Designing a minibinder against an Alistipes lipocalin-like protein

How can a small helical protein hold on to a surface that is both strongly acidic and rich in aromatic rings? The target, a lipocalin-like domain-containing protein from Alistipes, mixes aspartates and glutamates with tyrosines and phenylalanines, mostly on β-strands. A partner has to cover the rings without cutting charged groups off from water and leaving them unpaired.

Target sequence: MKKLFFASLWVLACLTAACSDEKDEPNGESGSVVGEWVFQKNEYYRNGKMIDSFTAVEDEDKMIAVFREDGTFRYYDFPPEEYYDGTYSYDEASGVLVTDDGIEKQSCRAEITVSEMKWIYDEGNDEMLVEYYTRK

Starting binder, 75 residues: SAKRSRILHLIFRLQRYFRGYPALFKRMRDLVVEGAPADDLIAAVREFGELVADSPHARPGRRLAERRIAAARAP

In silico complex, binder last:
Amino acid sequence: MKKLFFASLWVLACLTAACSDEKDEPNGESGSVVGEWVFQKNEYYRNGKMIDSFTAVEDEDKMIAVFREDGTFRYYDFPPEEYYDGTYSYDEASGVLVTDDGIEKQSCRAEITVSEMKWIYDEGNDEMLVEYYTRK
Amino acid sequence: SAKRSRILHLIFRLQRYFRGYPALFKRMRDLVVEGAPADDLIAAVREFGELVADSPHARPGRRLAERRIAAARAP
């Protein structure tokens, strides 16, 4: 039941990305998702107010996201030992980043510059999580 | 505190791989935000661990649960 509902939300996100998958857009000239990115910190918001933040200090908290030109990704949850492979799509017009490791699909809004990437998750209940990555 | 922030971070990190349990993850976050006794959080993490024991993502979840238990026992 929950898996089916969750899968329906992911399908809707994929359909939205597919509908805007014309790829004619110039994103902001220097903000490619392709590359290697290291988690630095997150911010947790309730009702628009930051109620907590976390900065990664220990190596096990410095997750690494790798996005390749061929549409594949790898995410190291406990680098270097634990990782997940899959495919991704990024719609520059909406900023929606979708990853799919064959078990779970996820989406977030990603804001990308040359050196920094934010992942913005809507957690429902007026809660948001913002994750900050820097290009390796 | 730095411990609370890291515990919340680990909850979000775990939720990334288990999007089918939003109520349980919100309960875990609420317990941390409200400063509930450590035993309440440990029980919620254990309940989650039992629900997902056979999931292909369980290895990261198991590590996260082990760290939560260790963090909750620290002074």

Each variant carries one mutation and is compared with the parent sequence, meaning the best design so far. All structures and binding effects here come from computation, with no measurement behind them.

1. What does S5Y do in the binder's first helix? It is predicted to diminish binding sharply. The serine hydrogen-bonds to the target's D52 and the backbone of S53, and rests against F54. With tyrosine, the model cannot place the binder reliably. A plausible reading is that this close approach suits a small hydroxyl side chain and leaves no room for a ring.

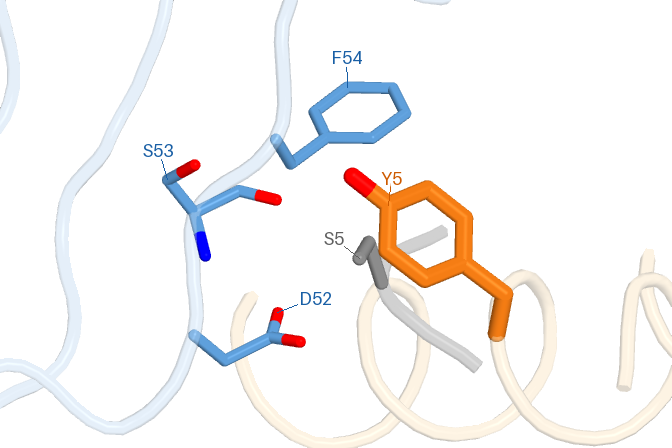
S5Y laid onto the parent's pose near target D52, S53 and F54, with the old side chain gray, the new one orange and target residues blue. Only one of the repeated predictions is pictured each time, with dashes for its possible hydrogen bonds; some don't hold up in repeat predictions, and the text doesn't count them.

2. How does K26R fare in the second helix? Predicted binding is essentially unchanged. Both side chains form a salt bridge with the target's E127 and lie near its positively charged R46. Arginine adds a hydrogen bond to the backbone of target N125, but binder Q15 and R29 lose their hydrogen bonds, so gains and losses may cancel. K26 stays.

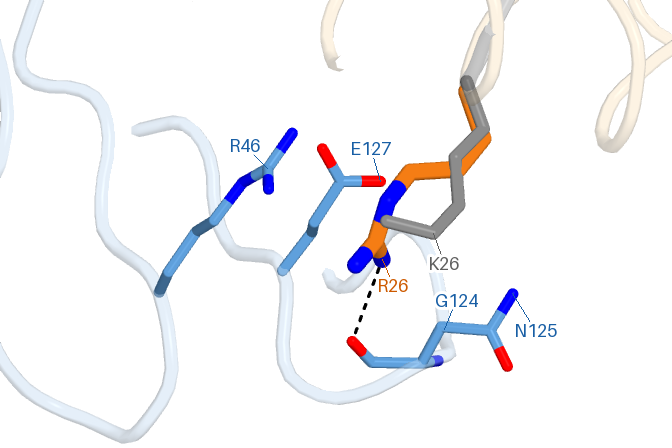
K26R beside target R46, N125 and E127.

3. What follows from F12A, in the first helix? The modelled interaction gets much weaker. The phenylalanine lies against the target's Y44, E123 and L129, whereas alanine reaches only Y44 and L129. The binder shifts, and its Q15 and R16 lose their holds on target E123 and Q106, although R16 finds Y121. The ring probably fills space that helps seat the whole helix.

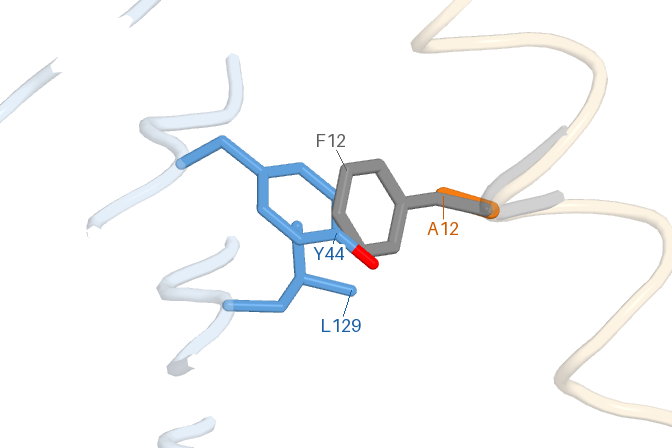
F12A with target Y44 and L129, the old binder laid onto the new pose.

4. How does the model respond to the loop mutation P56M? The variant is about as likely to bind as the parent sequence. Proline touches the target's I103, while methionine finds no lasting partner. In the shifted pose, binder H57 also leaves I103 and binder L64 meets target E82. The proline contact appears dispensable, but there is no gain to carry forward.

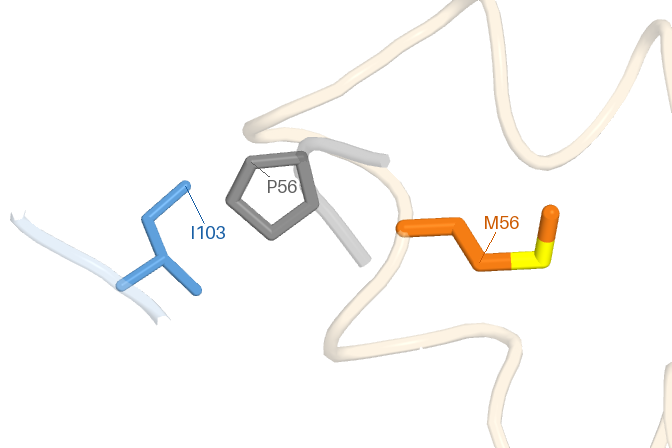
P56M near target I103.

5. What about H57D, in the same loop? Predicted binding holds level. Histidine hydrogen-bonds to the target's D101 and sits against Y84 and I103; aspartate only grazes I103. Binder R59, however, picks up Y84 and a salt bridge to D101, which may compensate. The parent sequence keeps H57.

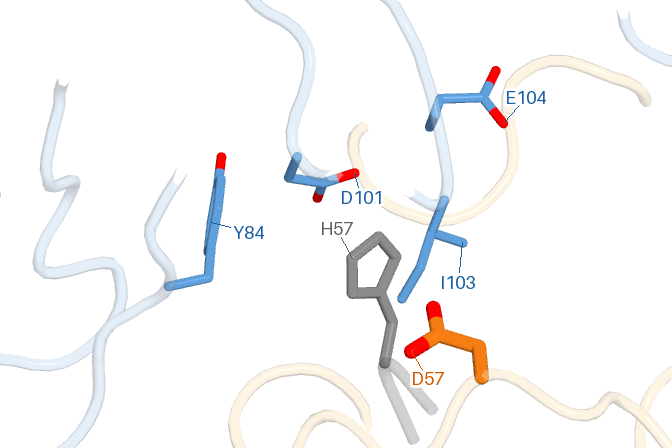
H57D among target Y84, D101, I103 and E104.

6. What is the effect of R63A, in the fourth helix? The modelled interaction is about as strong as before. Arginine leans on the target's F78, and alanine makes no consistent contact. That patch of packing seems to contribute little in this background, and the mutation is not kept.

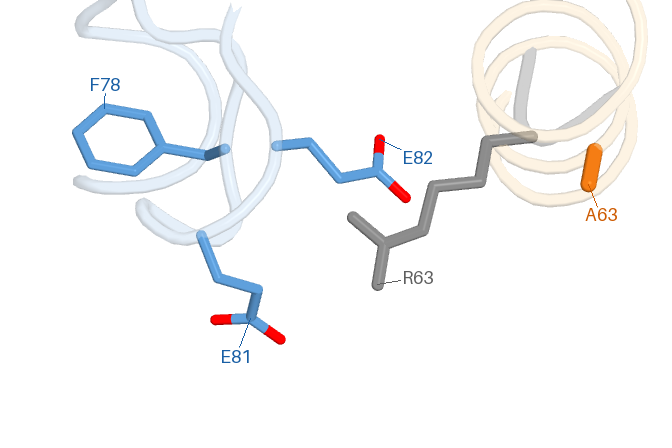
R63A near target F78, E81 and E82.

7. How does R13F play out in the first helix? By the model, the variant is less likely to bind. Arginine forms salt bridges with the target's D61 and D77 and hydrogen-bonds to the backbone of E60 and D77. Phenylalanine packs against target M63 and Y75 but can make none of those polar links. Binder R68 moves in on D61 and D77, which suggests that this acidic spot favors a positive partner, though the substitute does not make up the loss.

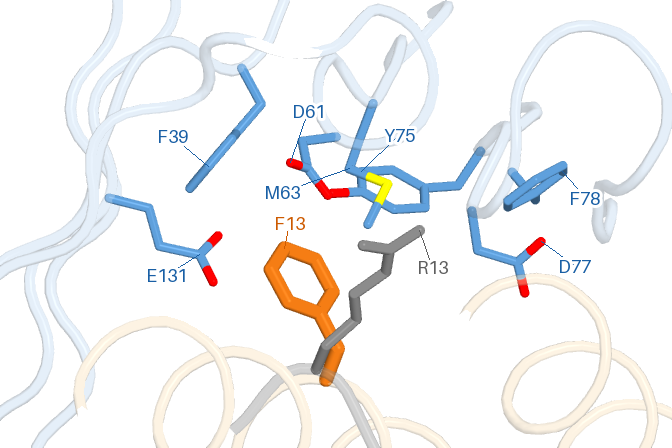
R13F with target D61, M63, Y75, D77 and F78.

8. What happens with F12Y? It is predicted to diminish binding greatly. Tyrosine touches the same target residues as phenylalanine, Y44, E123 and L129, so the contacts alone do not explain the drop. The added hydroxyl may be crowded or lack a partner. Together with F12A, this points to a site that closely matches phenylalanine.

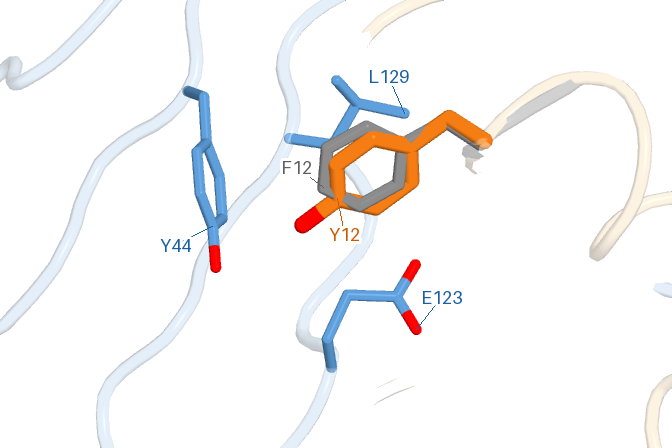
F12Y against target Y44, E123 and L129.

9. Where does H9F, in the first helix, lead? The mutation is predicted to boost binding. Histidine sits among the target's F39, F54 and M63 and hydrogen-bonds to N42. Phenylalanine gives up that bond, keeps the packing and also reaches D61. These largely greasy surroundings probably reward a nonpolar ring more than a polar one. The variant becomes the parent sequence.

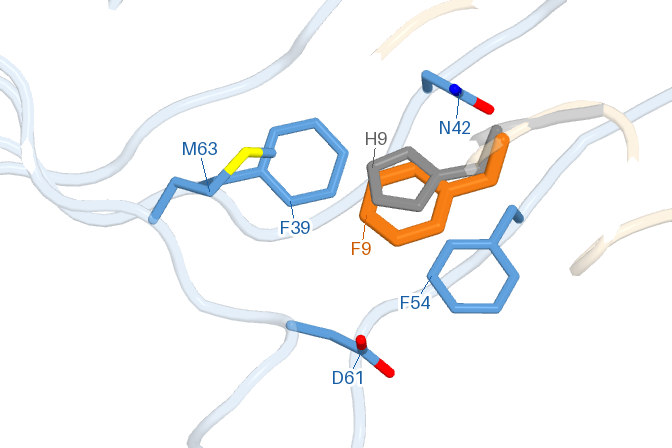
H9F among target F39, N42, F54, D61 and M63.

10. What comes of R46E, in the binder's third helix? The variant is far less likely to bind, by the model, and has no dependable pose. The binder's R46 makes no lasting contact with the target, so no lost interface bond explains this. Reversing its charge might disturb the binder's own helices or reduce its overall attraction to an acidic target.

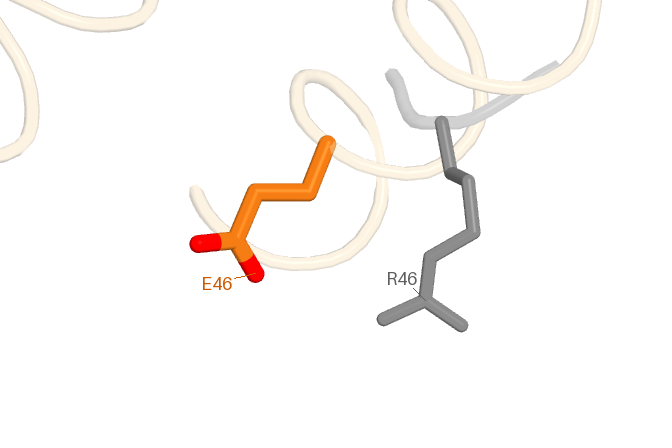
Binder mutation R46E, with no target residue close enough to be drawn.

11. How does R29K fare in the second helix? The modelled interaction weakens substantially. Arginine pairs with the target's E127 while also packing against and hydrogen-bonding to Y44. Lysine retains only the salt bridge, and binder R4, S5 and F12 each lose a contact too. Charge alone is apparently insufficient here: arginine's broad, flat tip can serve the acid and the tyrosine together.

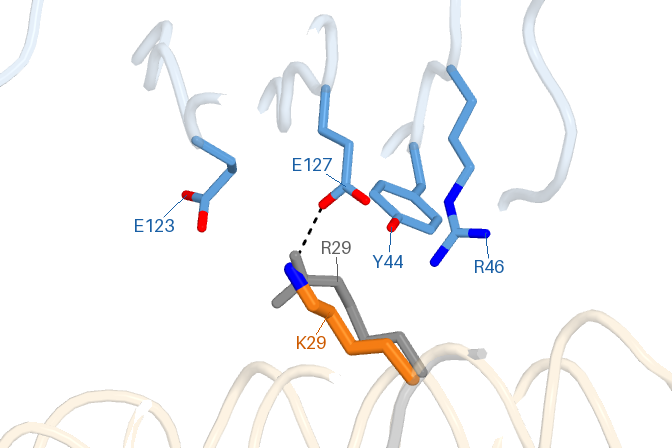
R29K with target Y44, R46, E123 and E127.

12. What does H57R do? It leaves predicted binding much as it was. In the current parent sequence, histidine hydrogen-bonds to the target's D101 and touches I103 and E104. Arginine keeps only I103 and forms no salt bridge despite the nearby acids. As with H57D, the bond to D101 seems replaceable or minor, and H57 remains.

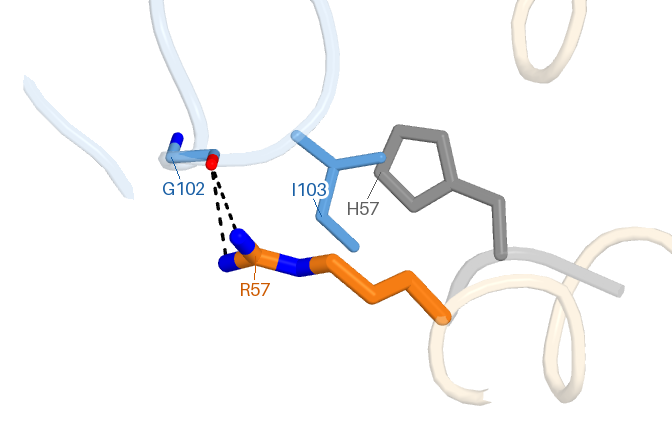
H57R near target G102 and I103, the old binder laid onto the new pose.

13. What is the result of R68H, in the fourth helix? The modelled interaction gets stronger. Arginine forms a salt bridge with the target's E60, histidine has no stable target contact, and binder R13 loses its hydrogen bond to the E60 backbone. The contacts therefore do not account for the gain. One possibility is less crowding of positive charge in this arginine-rich helix. R68H joins H9F in the parent sequence.

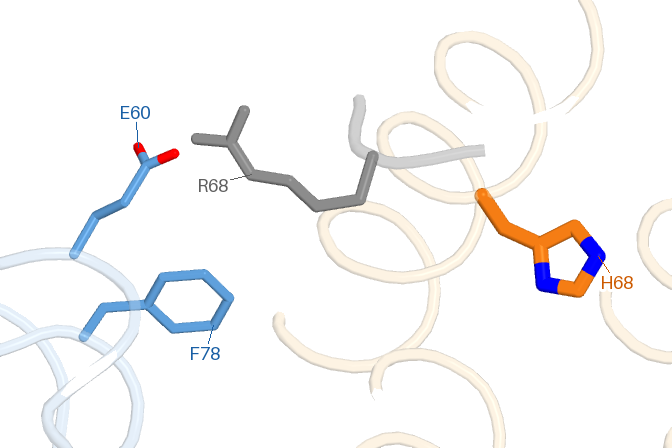
R68H near target E60 and F78.

14. How does the model treat H57A? It predicts a steep fall in binding. Alanine loses the target's D101 and E104 and only brushes I103, while binder P56 lets go of I103 and binder R59 loses its salt bridge to target E82. Aspartate also shed the histidine's contacts without a penalty, so their loss is not a sufficient explanation. The loop may need a polar side chain to keep its shape, though the three substitutions were made in different parents.

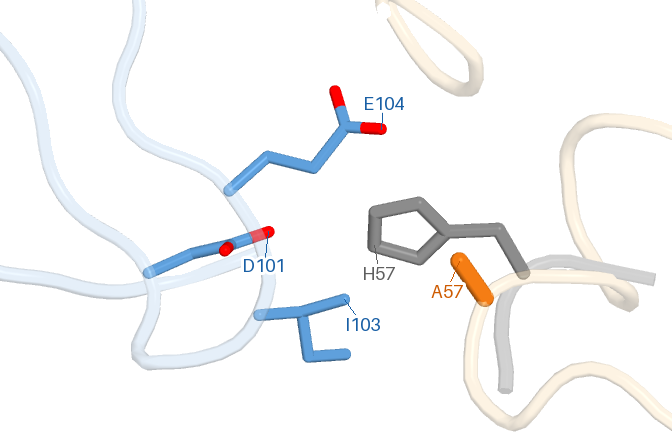
H57A beside target D101, I103 and E104.

15. What does K26R do with H9F and R68H in place? Once again, the modelled interaction hardly changes. Arginine keeps the salt bridge to the target's E127, hydrogen-bonds to the N125 backbone and lies against R46, while binder V33 loses touch with target R46 and I51. Either positive side chain seems adequate, and lysine stays.

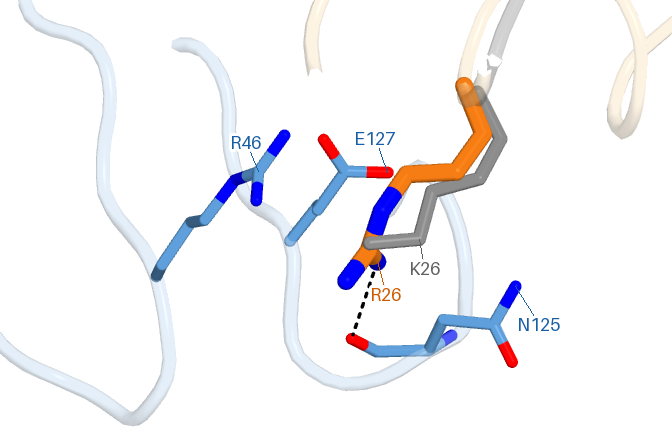
K26R with target R46, N125 and E127.

16. What about R6W, in the first helix? This mutation is predicted to diminish binding. Arginine lies on the target's F54 and forms a salt bridge with D61; tryptophan keeps only F54. Binder R13 gains some contacts, while binder R63 loses its packing with target E82. The lost charge, the bulky ring or both could be responsible, and this variant alone cannot separate them.

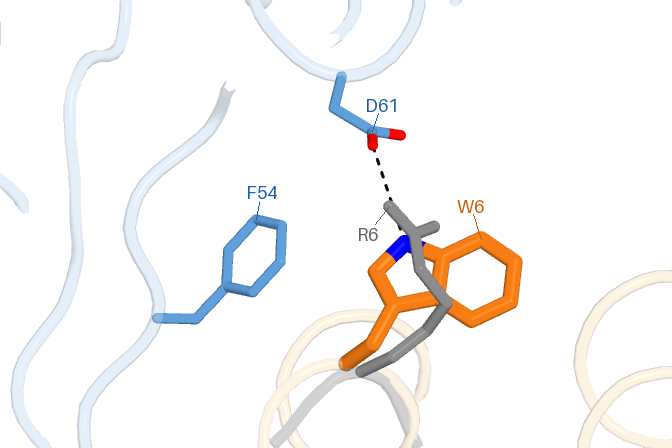
R6W beside target F54 and D61.

17. What is the effect of F9L? By the model, the variant is much less likely to bind. Leucine still meets the target's F39 and F54 but no longer reaches D61 or M63. Salt bridges from binder R13 to target D61 and from binder K26 to target E127 also disappear. Since histidine and phenylalanine both reach M63, the site probably needs the shape of a flat ring as well as nonpolar character.

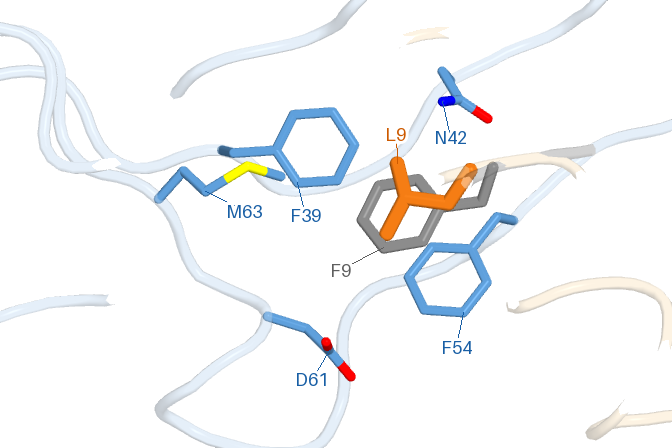
F9L among target F39, N42, F54, D61 and M63.

18. How does R6L fare? Predicted binding stays about the same. Like tryptophan, leucine keeps the contact with the target's F54 and gives up the salt bridge to D61. That bridge thus appears dispensable, and the cost of R6W more likely comes from its size or shape. With no gain, R6 is retained.

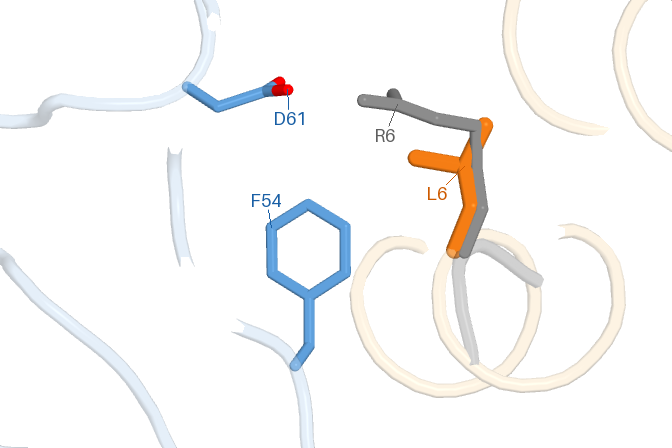
R6L beside target F54 and D61.

19. What follows from Y17Q, in the first helix? The modelled interaction gets weaker. Tyrosine packs against the target's D77 and Y84; glutamine gains a hydrogen bond to D77 but leaves Y84. Binder R13 and R59 also lose their salt bridges to target D77 and E82. The ring probably supports this region better than the new hydrogen bond does, and Y17 stays.

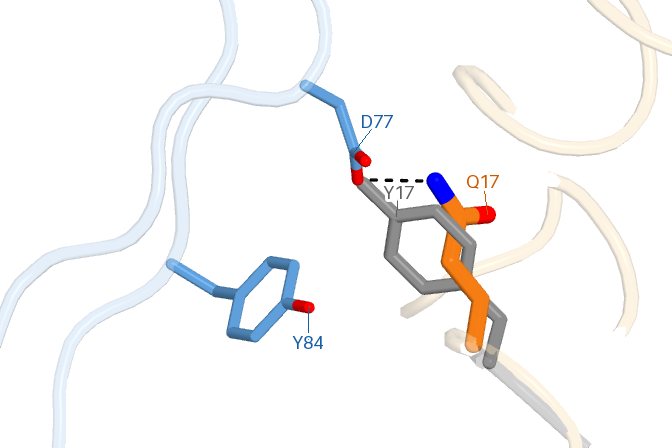
Y17Q with target D77 and Y84.

The best design carries H9F and R68H. It is predicted to bind far better than the starting binder, and the model is confident of its interface.

Final sequence: SAKRSRILFLIFRLQRYFRGYPALFKRMRDLVVEGAPADDLIAAVREFGELVADSPHARPGRRLAERHIAAARAP

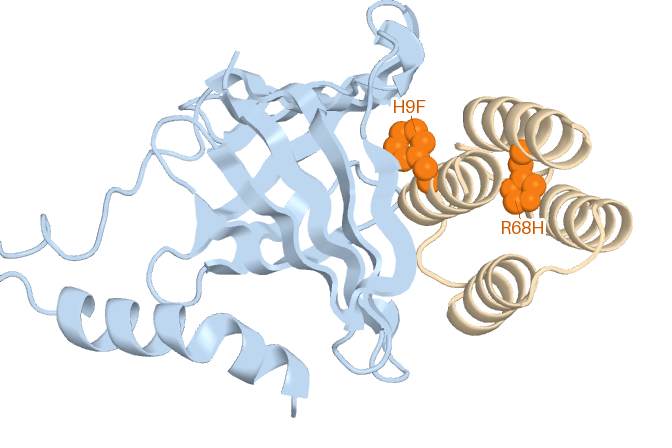
The final complex, with the target pale blue, the binder pale orange and the side chains at positions 9 and 68 as orange spheres.

What, then, does this target want from a binder? The predictions favor a first helix that fits closely against its strands. Binder position 9 does best with phenylalanine, among target F39, F54 and M63, and so does position 12, against target Y44 and L129. Position 17 favors tyrosine beside target Y84, and position 5 a small serine by target D52 and S53. Arginine is favored at binder position 13, facing target D61 and D77, and at position 29, linking target Y44 and E127.

Elsewhere the model allows more freedom. Binder position 26 accepts lysine or arginine, position 6 arginine or leucine, and position 57 any of the polar residues tried, while positions 56 and 63 tolerate losing their contacts. Position 68 favors histidine over arginine, so an extra salt bridge is no guarantee of stronger predicted binding.

The predictions argue against bulky rings at binder positions 5 and 6, leucine at 9, alanine or tyrosine at 12, phenylalanine at 13, glutamine at 17, lysine at 29 and alanine at 57. They also disfavor glutamate at binder position 46, even though it lies away from the interface.